Student: The target is an archaeal phosphoribosyl-AMP cyclohydrolase.

Target sequence: MFQRLNKNQIKIIKFLREKGKRSIRGISKELGQAYSTTWKNIFWLNALNITEFETVGRSKICSLNKKFISYSDDVAEDVASKLDYKVPPGLVVAVARDWLLGDILMVAFMNKKAVIKTLVEGNVHYWSRSREKLWKKGETSGNVQILKDVYVDCDGDALLLGVEQEGVACHTGNRSCFYRILNDI

Starting minibinder sequence: DDEEFFQEGMLLLAEAARRAIENDDEELLEFIDDFLDEIERAMDRPPGDDDDSYDEIREIFEKYLRLIQQ

Structure prediction before any mutation:
């Protein structure tokens, strides 16, 4: 069950993004929050993989997870422009996996616009080659894919999308589009 | 070392919370909320209490870590 971030959790995220890594007590002091409040909120942010800890001596220092990125339009445009859209008419391969379980859900394609919308909105958008149009995954069915992390392959021509999958990924009603054994076709 | 123990304990219980979220395990999430309430109360006790708050916090961590490992 995904829960909405509370006001204090958002303050912690903004602080870490702007000021960099700190101990829990340092965050508490600089934000003017009670230590127990800061500690409890960082516990949940860590459980959600939004923050991570680095050991420095005997202390643990809290930072934003390197995979957790908030995209503005300008940042999304910049990173999308760096991809190598090798698949005509200007597409990259997109592989969607469950962000927590890791299992592969589907493979599709994204043009530059789909990449930018996905990064800015946080809802996965693909490009349909057959219909030659952008589509928001799950817009009609409700089986949306909420973006949690993104990796790019070594050649820059494929994306690995870590998603929170509402419902099932496959239009057949299966959780994953990879449900058929090859010998059965 | 109390600080090292608390940091490791926090990470273990955060991992359990992550698994509970992943599995929609409402019972485990409620269990973790109880843990967080106990820790919060222990951390918020006024200065000057004769009881060592670190001992209380350690006992709370040990209680919940033990129960999670069952």
């Amino acid at each position: 069950m995904f829960q909405r971030l509370n006001k204090n959790q958002i303050k912690i995220i903004k602080f870490l993004r702007e000021k960099g890594k700190r101990s829990i007590r340092g965050i508490s002091k600089e934000l003017g929050q009670a230590y127990s409040t800061t500690w409890k909120n960082i516990f949940w942010l860590n459980a959600l993989n939004i923050t991570e800890f680095e050991t420095v001596g005997r202390s643990k220092i809290c930072s934003l997870n390197k995979k957790f990125i908030s995209y503005s339009d300008d940042v999304a445009e910049d990173v999308a422009s760096k991809l190598d859209y090798k698949v005509p008419p200007g597409l990259v391969v997109a592989v969607a996996r469950d962000w927590l379980l890791g299992d592969i859900l589907m493979v599709a394609f994204m043009n530059k616009k789909a990449v930018i919308k996905t990064l800015v909105e946080g809802n996965v958008h693909y490009w349909s080659r057959s219909r030659e149009k952008l589509w928001k995954k799950g817009e009609t069915s409700g089986n949306v894919q909420i973006l949690k992390d993104v990796y790019v392959d070594c050649d820059g021509d494929a994306l690995l999308l870590g998603v929170e999958q509402e419902g099932v990924a496959c239009h057949t009603g299966n959780r994953s589009c990879f449900y058929r054994i090859l010998n059965d076709i | 070392d109390d600080e090292e123990f608390f940091q490791e304990g926090m990470l273990l219980l955060a991992e359990a919370a992550r698994r509970a979220i992943e599995n929609d395990d409402e019972e485990l999430l409620e269990f973790i909320d109880d843990f967080l309430d106990e820790i919060e109360r222990a951390m918020d006790r006024p200065p000057g209490d004769d009881d060592d708050s670190y001992d209380e916090i350690r006992e709370i961590f040990e209680k919940y870590l033990r129960l999670i490992q069952q």

Every structure and effect discussed here is a model's prediction, plausible but untested by experiment.

The binder's L11, in helix 1, rests against the target's F53 and K60. Classify the predicted effect of L11→Y on affinity: enhancing, neutral, or detrimental?

Tutor: Detrimental. Y11 has no reliably modelled placement, so its contacts can't explain the result. The larger ring may not fit where leucine does. The starting design remains the parent sequence.

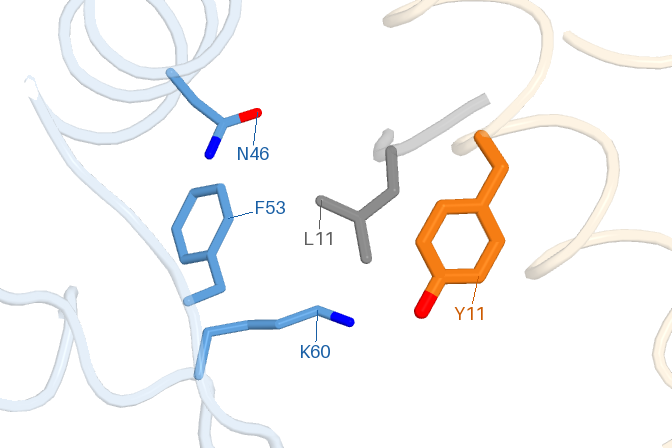
The binder's L11→Y near the target's N46, F53 and K60, with the old side chain gray, the new one orange and target residues blue. Throughout, dashed lines are the polar contacts of just the one model drawn; the discussion ignores those that don't recur across predictions.

Student: The binder's Q7, also in helix 1, touches the target's K60. Is predicted binding better after Q7→M, or not?

Tutor: Better, yes, by a lot. M7 keeps K60 and adds the target's I24 and F53. A flexible, nonpolar chain probably suits this hydrophobic patch better than an amide, even though the binder's D1 loses its salt bridge to the target's R58. This variant becomes the parent sequence.

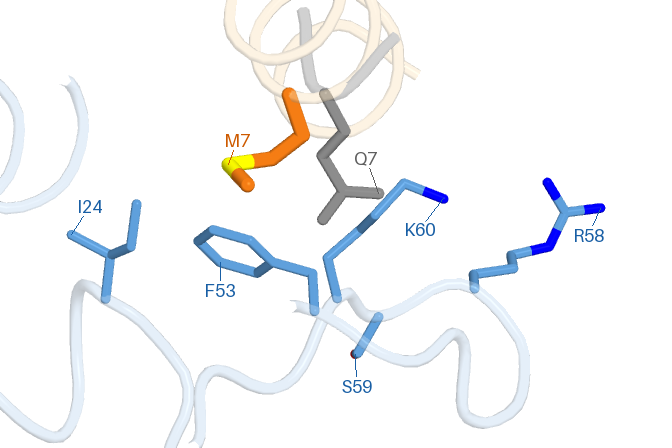
Q7→M with the target's I24, F53, R58, S59 and K60.

Student: One turn along, the binder's M10 nestles among the target's I24, W39, I42 and F43. What happens to modelled binding if we go with M10→L?

Tutor: It gets much weaker. L10 holds W39 and F43 and touches F53, but loses I24 and I42. Branched leucine probably can't reach as deep as methionine. M10 stays.

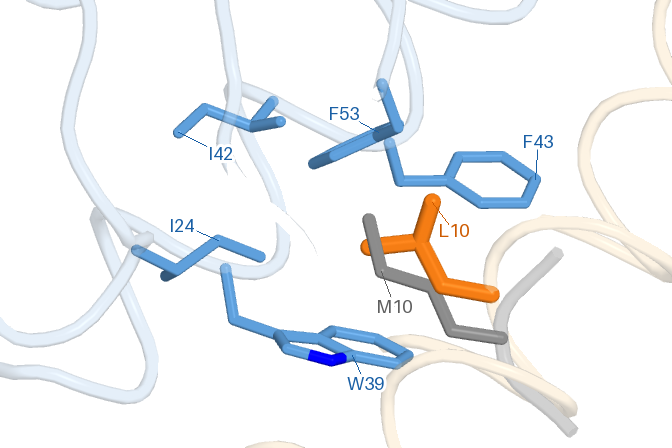
M10→L with the target's I24, W39, I42, F43 and F53.

Student: The binder's I21, late in helix 1, just grazes the target's W44 and L48. Does the I21→R variant show enhanced predicted affinity over the parent sequence?

Tutor: No, greatly diminished. R21 hydrogen-bonds to the target's A47 backbone and lies against L48, but the binder's R18 loses its hold on the target's N49. That disturbance may outweigh the new bond, so I21 stays.

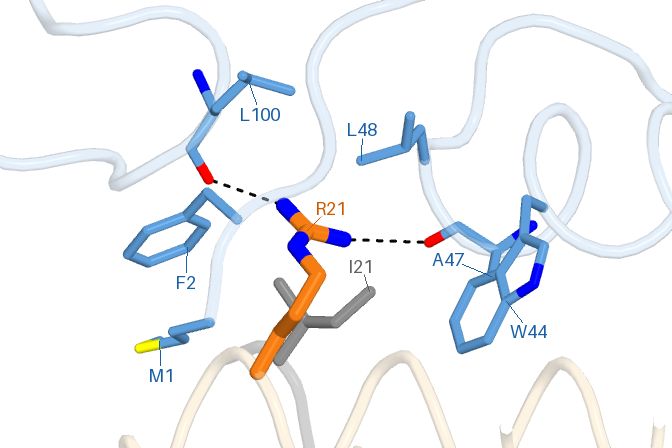
I21→R with the target's M1, F2, W44, A47, L48 and L100.

Student: In helix 2, the binder's L29 leans on the target's W44. Is complex formation predicted to be favoured or disfavoured by L29→M?

Tutor: Strongly disfavoured. M29 only brushes the target's F2 and W44. Leucine's compact shape may sit more steadily against the tryptophan, and it is retained.

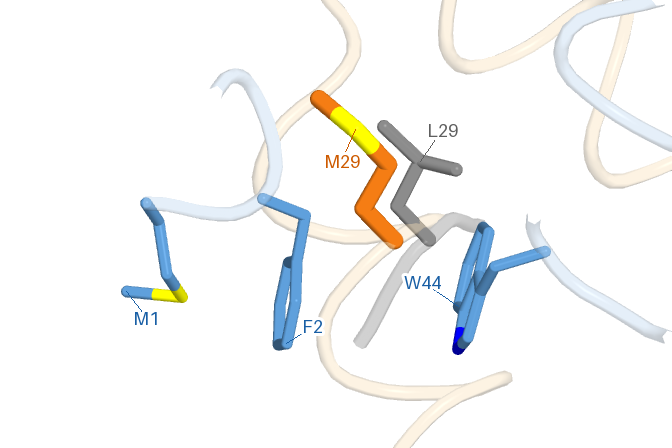
L29→M with the target's M1, F2 and W44.

Student: The binder's R18, in helix 1, hydrogen-bonds to the target's N46 and N49 and lies against A47 and N49. Rate R18→Y for predicted binding: helps, hurts, or neutral?

Tutor: Hurts. Y18 keeps A47 but makes none of those hydrogen bonds. A rigid phenol seems unable to replace arginine's long reach and multiple donors. R18 stays.

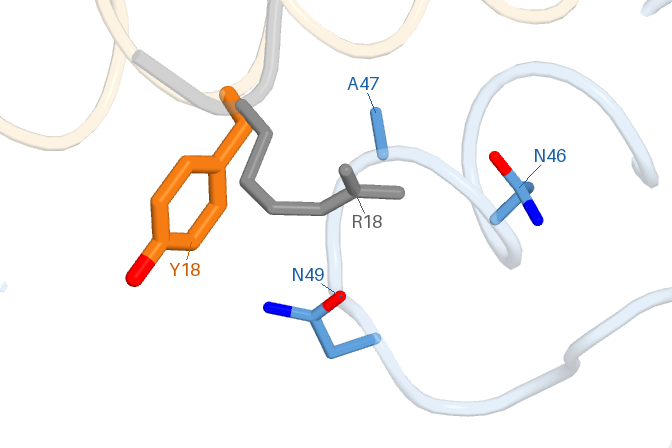
R18→Y with the target's N46, A47 and N49.

Student: The binder's E26, early in helix 2, has slight contact with the target's M1. Is the predicted effect of E26→T enhancing, neutral, or detrimental?

Tutor: Detrimental. T26 makes no lasting contact with the target, though losing so faint a touch explains little. Threonine's lower helix propensity could contribute. The parent sequence keeps E26.

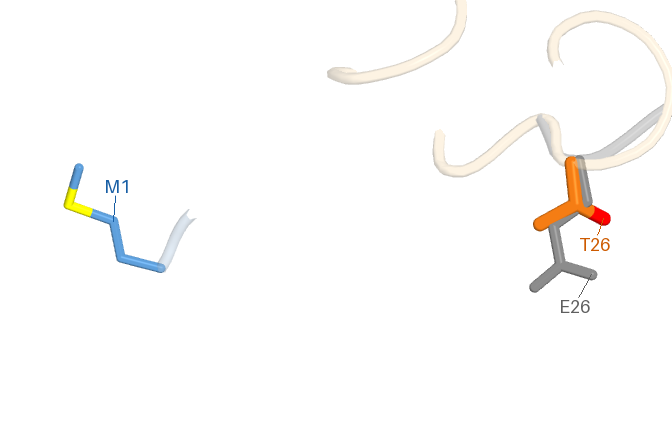
E26→T with the target's M1.

Student: Midway along helix 2, the binder's L36 sits against the target's K40, F43 and W44. Is modelled binding better after L36→A, or not?

Tutor: Better, yes. A36 touches the same residues, while the binder's D33 gains contact with the target's W44, and the binder's E40 with the target's S36 and K40. The smaller side chain probably lets the helix settle closer. The parent sequence now carries Q7→M + L36→A.

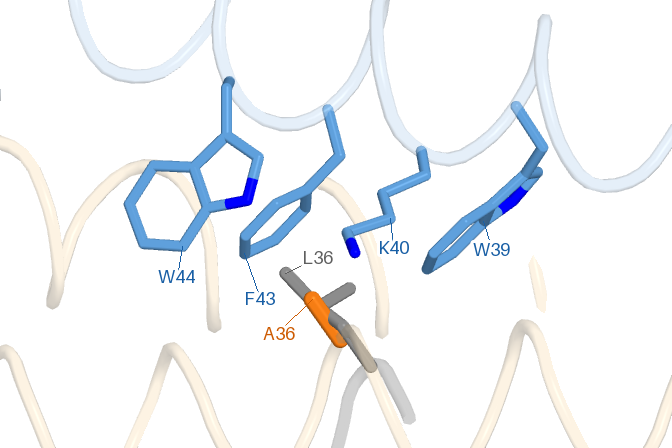
L36→A with the target's W39, K40, F43 and W44.

Student: In this parent sequence, the binder's I21 contacts the target's L100. What happens to predicted binding if we go with I21→R here?

Tutor: Nothing really; it's roughly unchanged. R21 merely skims the target's L48, and this time the binder's R18 keeps its contacts. That may be why arginine costs so much less in this background. I21 stays.

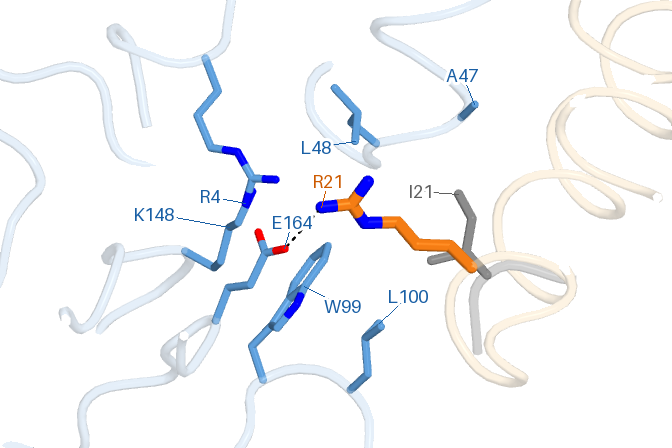
I21→R with the target's R4, A47, L48, W99, L100, K148 and E164.

Student: The binder's F6, in helix 1, has no persistent target contact. Does the F6→L variant show enhanced affinity in the model?

Tutor: No, diminished. L6 gains contact with the target's Y35 and a backbone hydrogen bond to W39, but the binder's F35 loses the target's W39 and F43. F6 may help position other binder side chains, and it is kept.

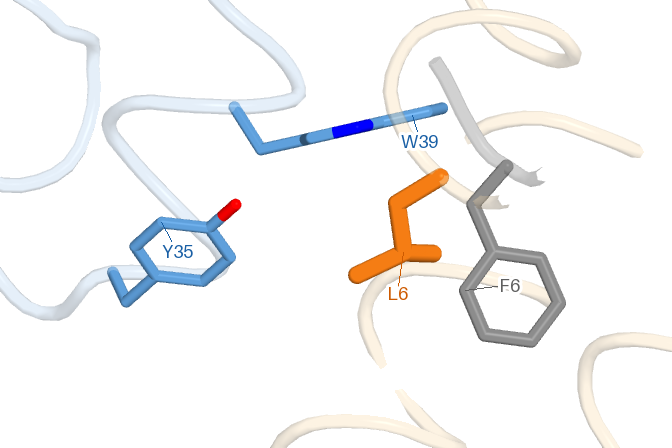
F6→L with the target's Y35 and W39.

Student: The binder's M10 still meets the target's I24, W39, I42 and F43. With A36 present, is modelled complex formation favoured or disfavoured by M10→L?

Tutor: Strongly disfavoured. L10 touches only W39 and F53. Losing I24 and I42 in both backgrounds suggests that this pocket needs methionine's reach, so M10 remains.

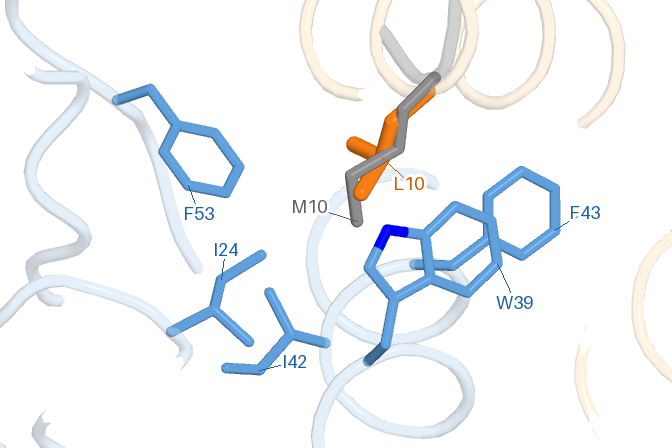
M10→L in the A36 background, with the target's I24, W39, I42, F43 and F53.

Student: The binder's F35, in helix 2, lies against the target's W39 and F43. Rate F35→Y for predicted binding: helps, hurts, or neutral?

Tutor: Hurts badly. Y35 holds no stable target contact, and the binder's A36 loses the target's W44. The added hydroxyl probably finds neither room nor a partner in this nonpolar cluster. F35 stays.

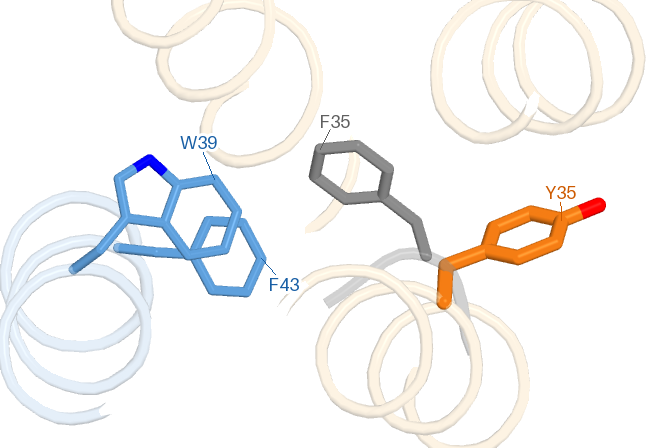
F35→Y with the target's W39 and F43.

Student: The binder's R18 still hydrogen-bonds to the target's N46 and N49 and touches A47. With A36 present, classify the predicted effect of R18→Y: enhancing, neutral, or detrimental?

Tutor: Strongly detrimental. Y18 lies against A47 and N49, but the hydrogen bonds vanish again. Packing alone apparently can't compensate, so R18 is retained.

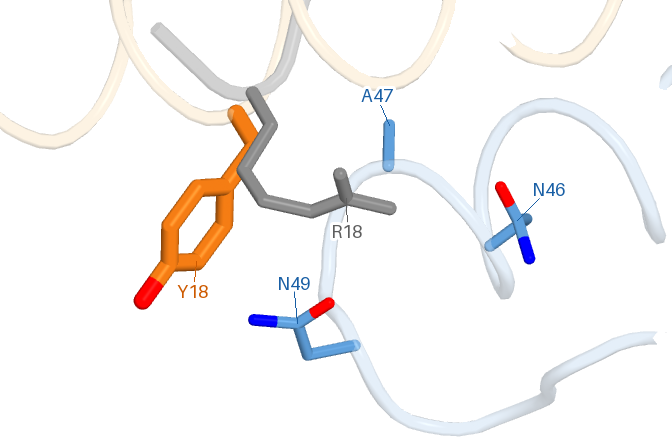
R18→Y in the A36 background, with the target's N46, A47 and N49.

Student: In helix 3, the binder's F61 hardly reaches the target's W39. Is predicted binding better after F61→I, or not?

Tutor: Not better; essentially unchanged. I61 has no regular target contact, but there was probably little to lose. The parent sequence stands.

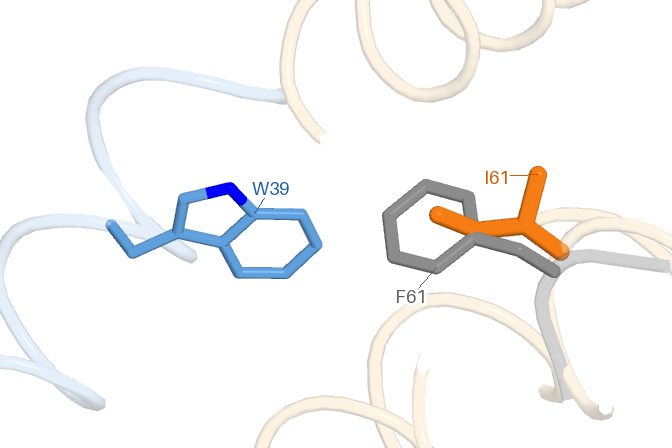
F61→I with the target's W39.

Student: The binder's D33, in helix 2, rests on the target's W44. What happens to modelled binding if we go with D33→S?

Tutor: It gets weaker. S33 still touches W44, but the binder's neighbouring I32 no longer does. Serine may support this stretch of helix less well against the ring. D33 stays.

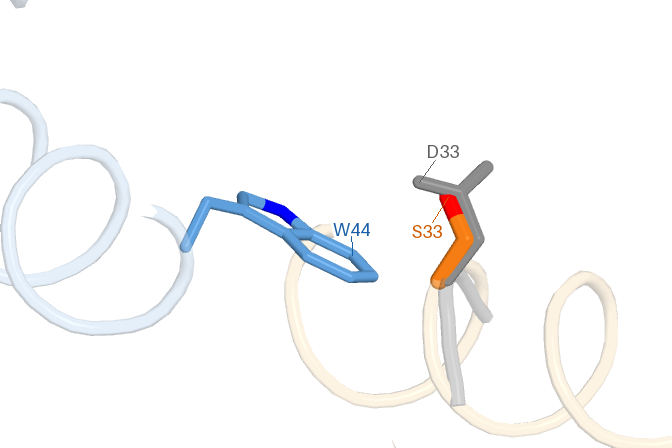
D33→S with the target's W44.

Student: The binder's D44, late in helix 2, hydrogen-bonds to the target's S36. Does the D44→N variant show enhanced predicted affinity over the parent sequence?

Tutor: No, comparable. N44 makes the same bond, which suggests the charge is dispensable here. With no gain, D44 is kept.

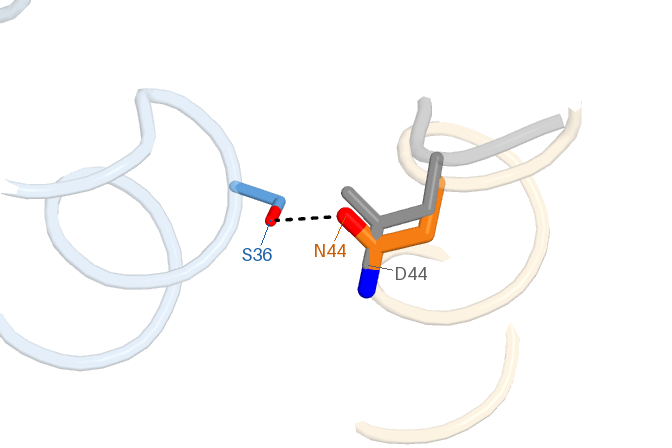
D44→N with the target's S36.

Student: The binder's I21 still touches the target's L100. Is complex formation predicted to be favoured or disfavoured by I21→M?

Tutor: Neither; it's about the same. M21 trades L100 for the target's A47 and L48, apparently an even exchange of nonpolar contacts. I21 stays.

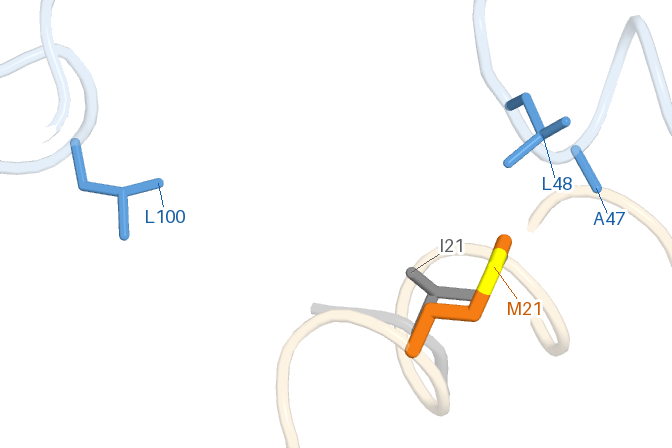
I21→M with the target's A47, L48 and L100.

Student: Which design comes out best overall?

Tutor: The one carrying Q7→M + L36→A, which has a confidently modelled interface and is predicted to bind far better than the start.

Final sequence: DDEEFFMEGMLLLAEAARRAIENDDEELLEFIDDFADEIERAMDRPPGDDDDSYDEIREIFEKYLRLIQQ

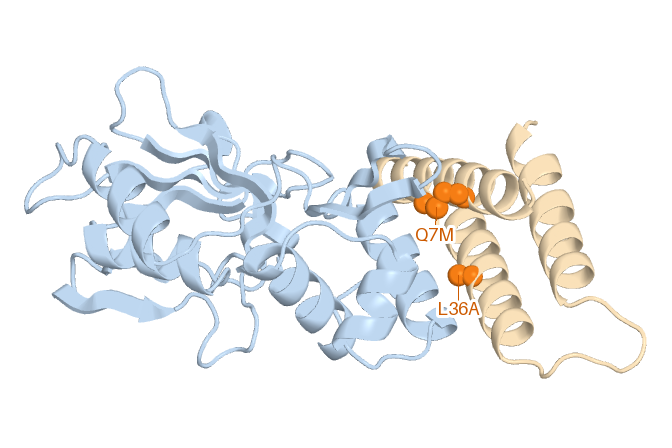
The final complex, with the target pale blue, the binder pale orange and the substituted side chains as orange spheres.

Student: What does this target want from a binder?

Tutor: The predictions favour close nonpolar packing by binder helices 1 and 2 around the target's W39, F43 and W44. On the binder, that means methionine at 7 beside the target's F53, methionine at 10 reaching the target's I24 and I42, phenylalanine at 35 and a small alanine at 36. Around that core, they favour the binder's R18 hydrogen-bonding to the target's N46 and N49. The binder's D37 and E40 also form salt bridges with the target's K40, though no variant tests them.

Binder position 44 accepts aspartate or asparagine, 61 tolerates isoleucine, and 21 tolerates methionine, with arginine there depending on the background. The predictions argue against tyrosine at 11, 18 or 35, leucine at 10, methionine at 29 and serine at 33. They also caution against treating the binder's F6 and E26 as free to change just because they make little contact with the target.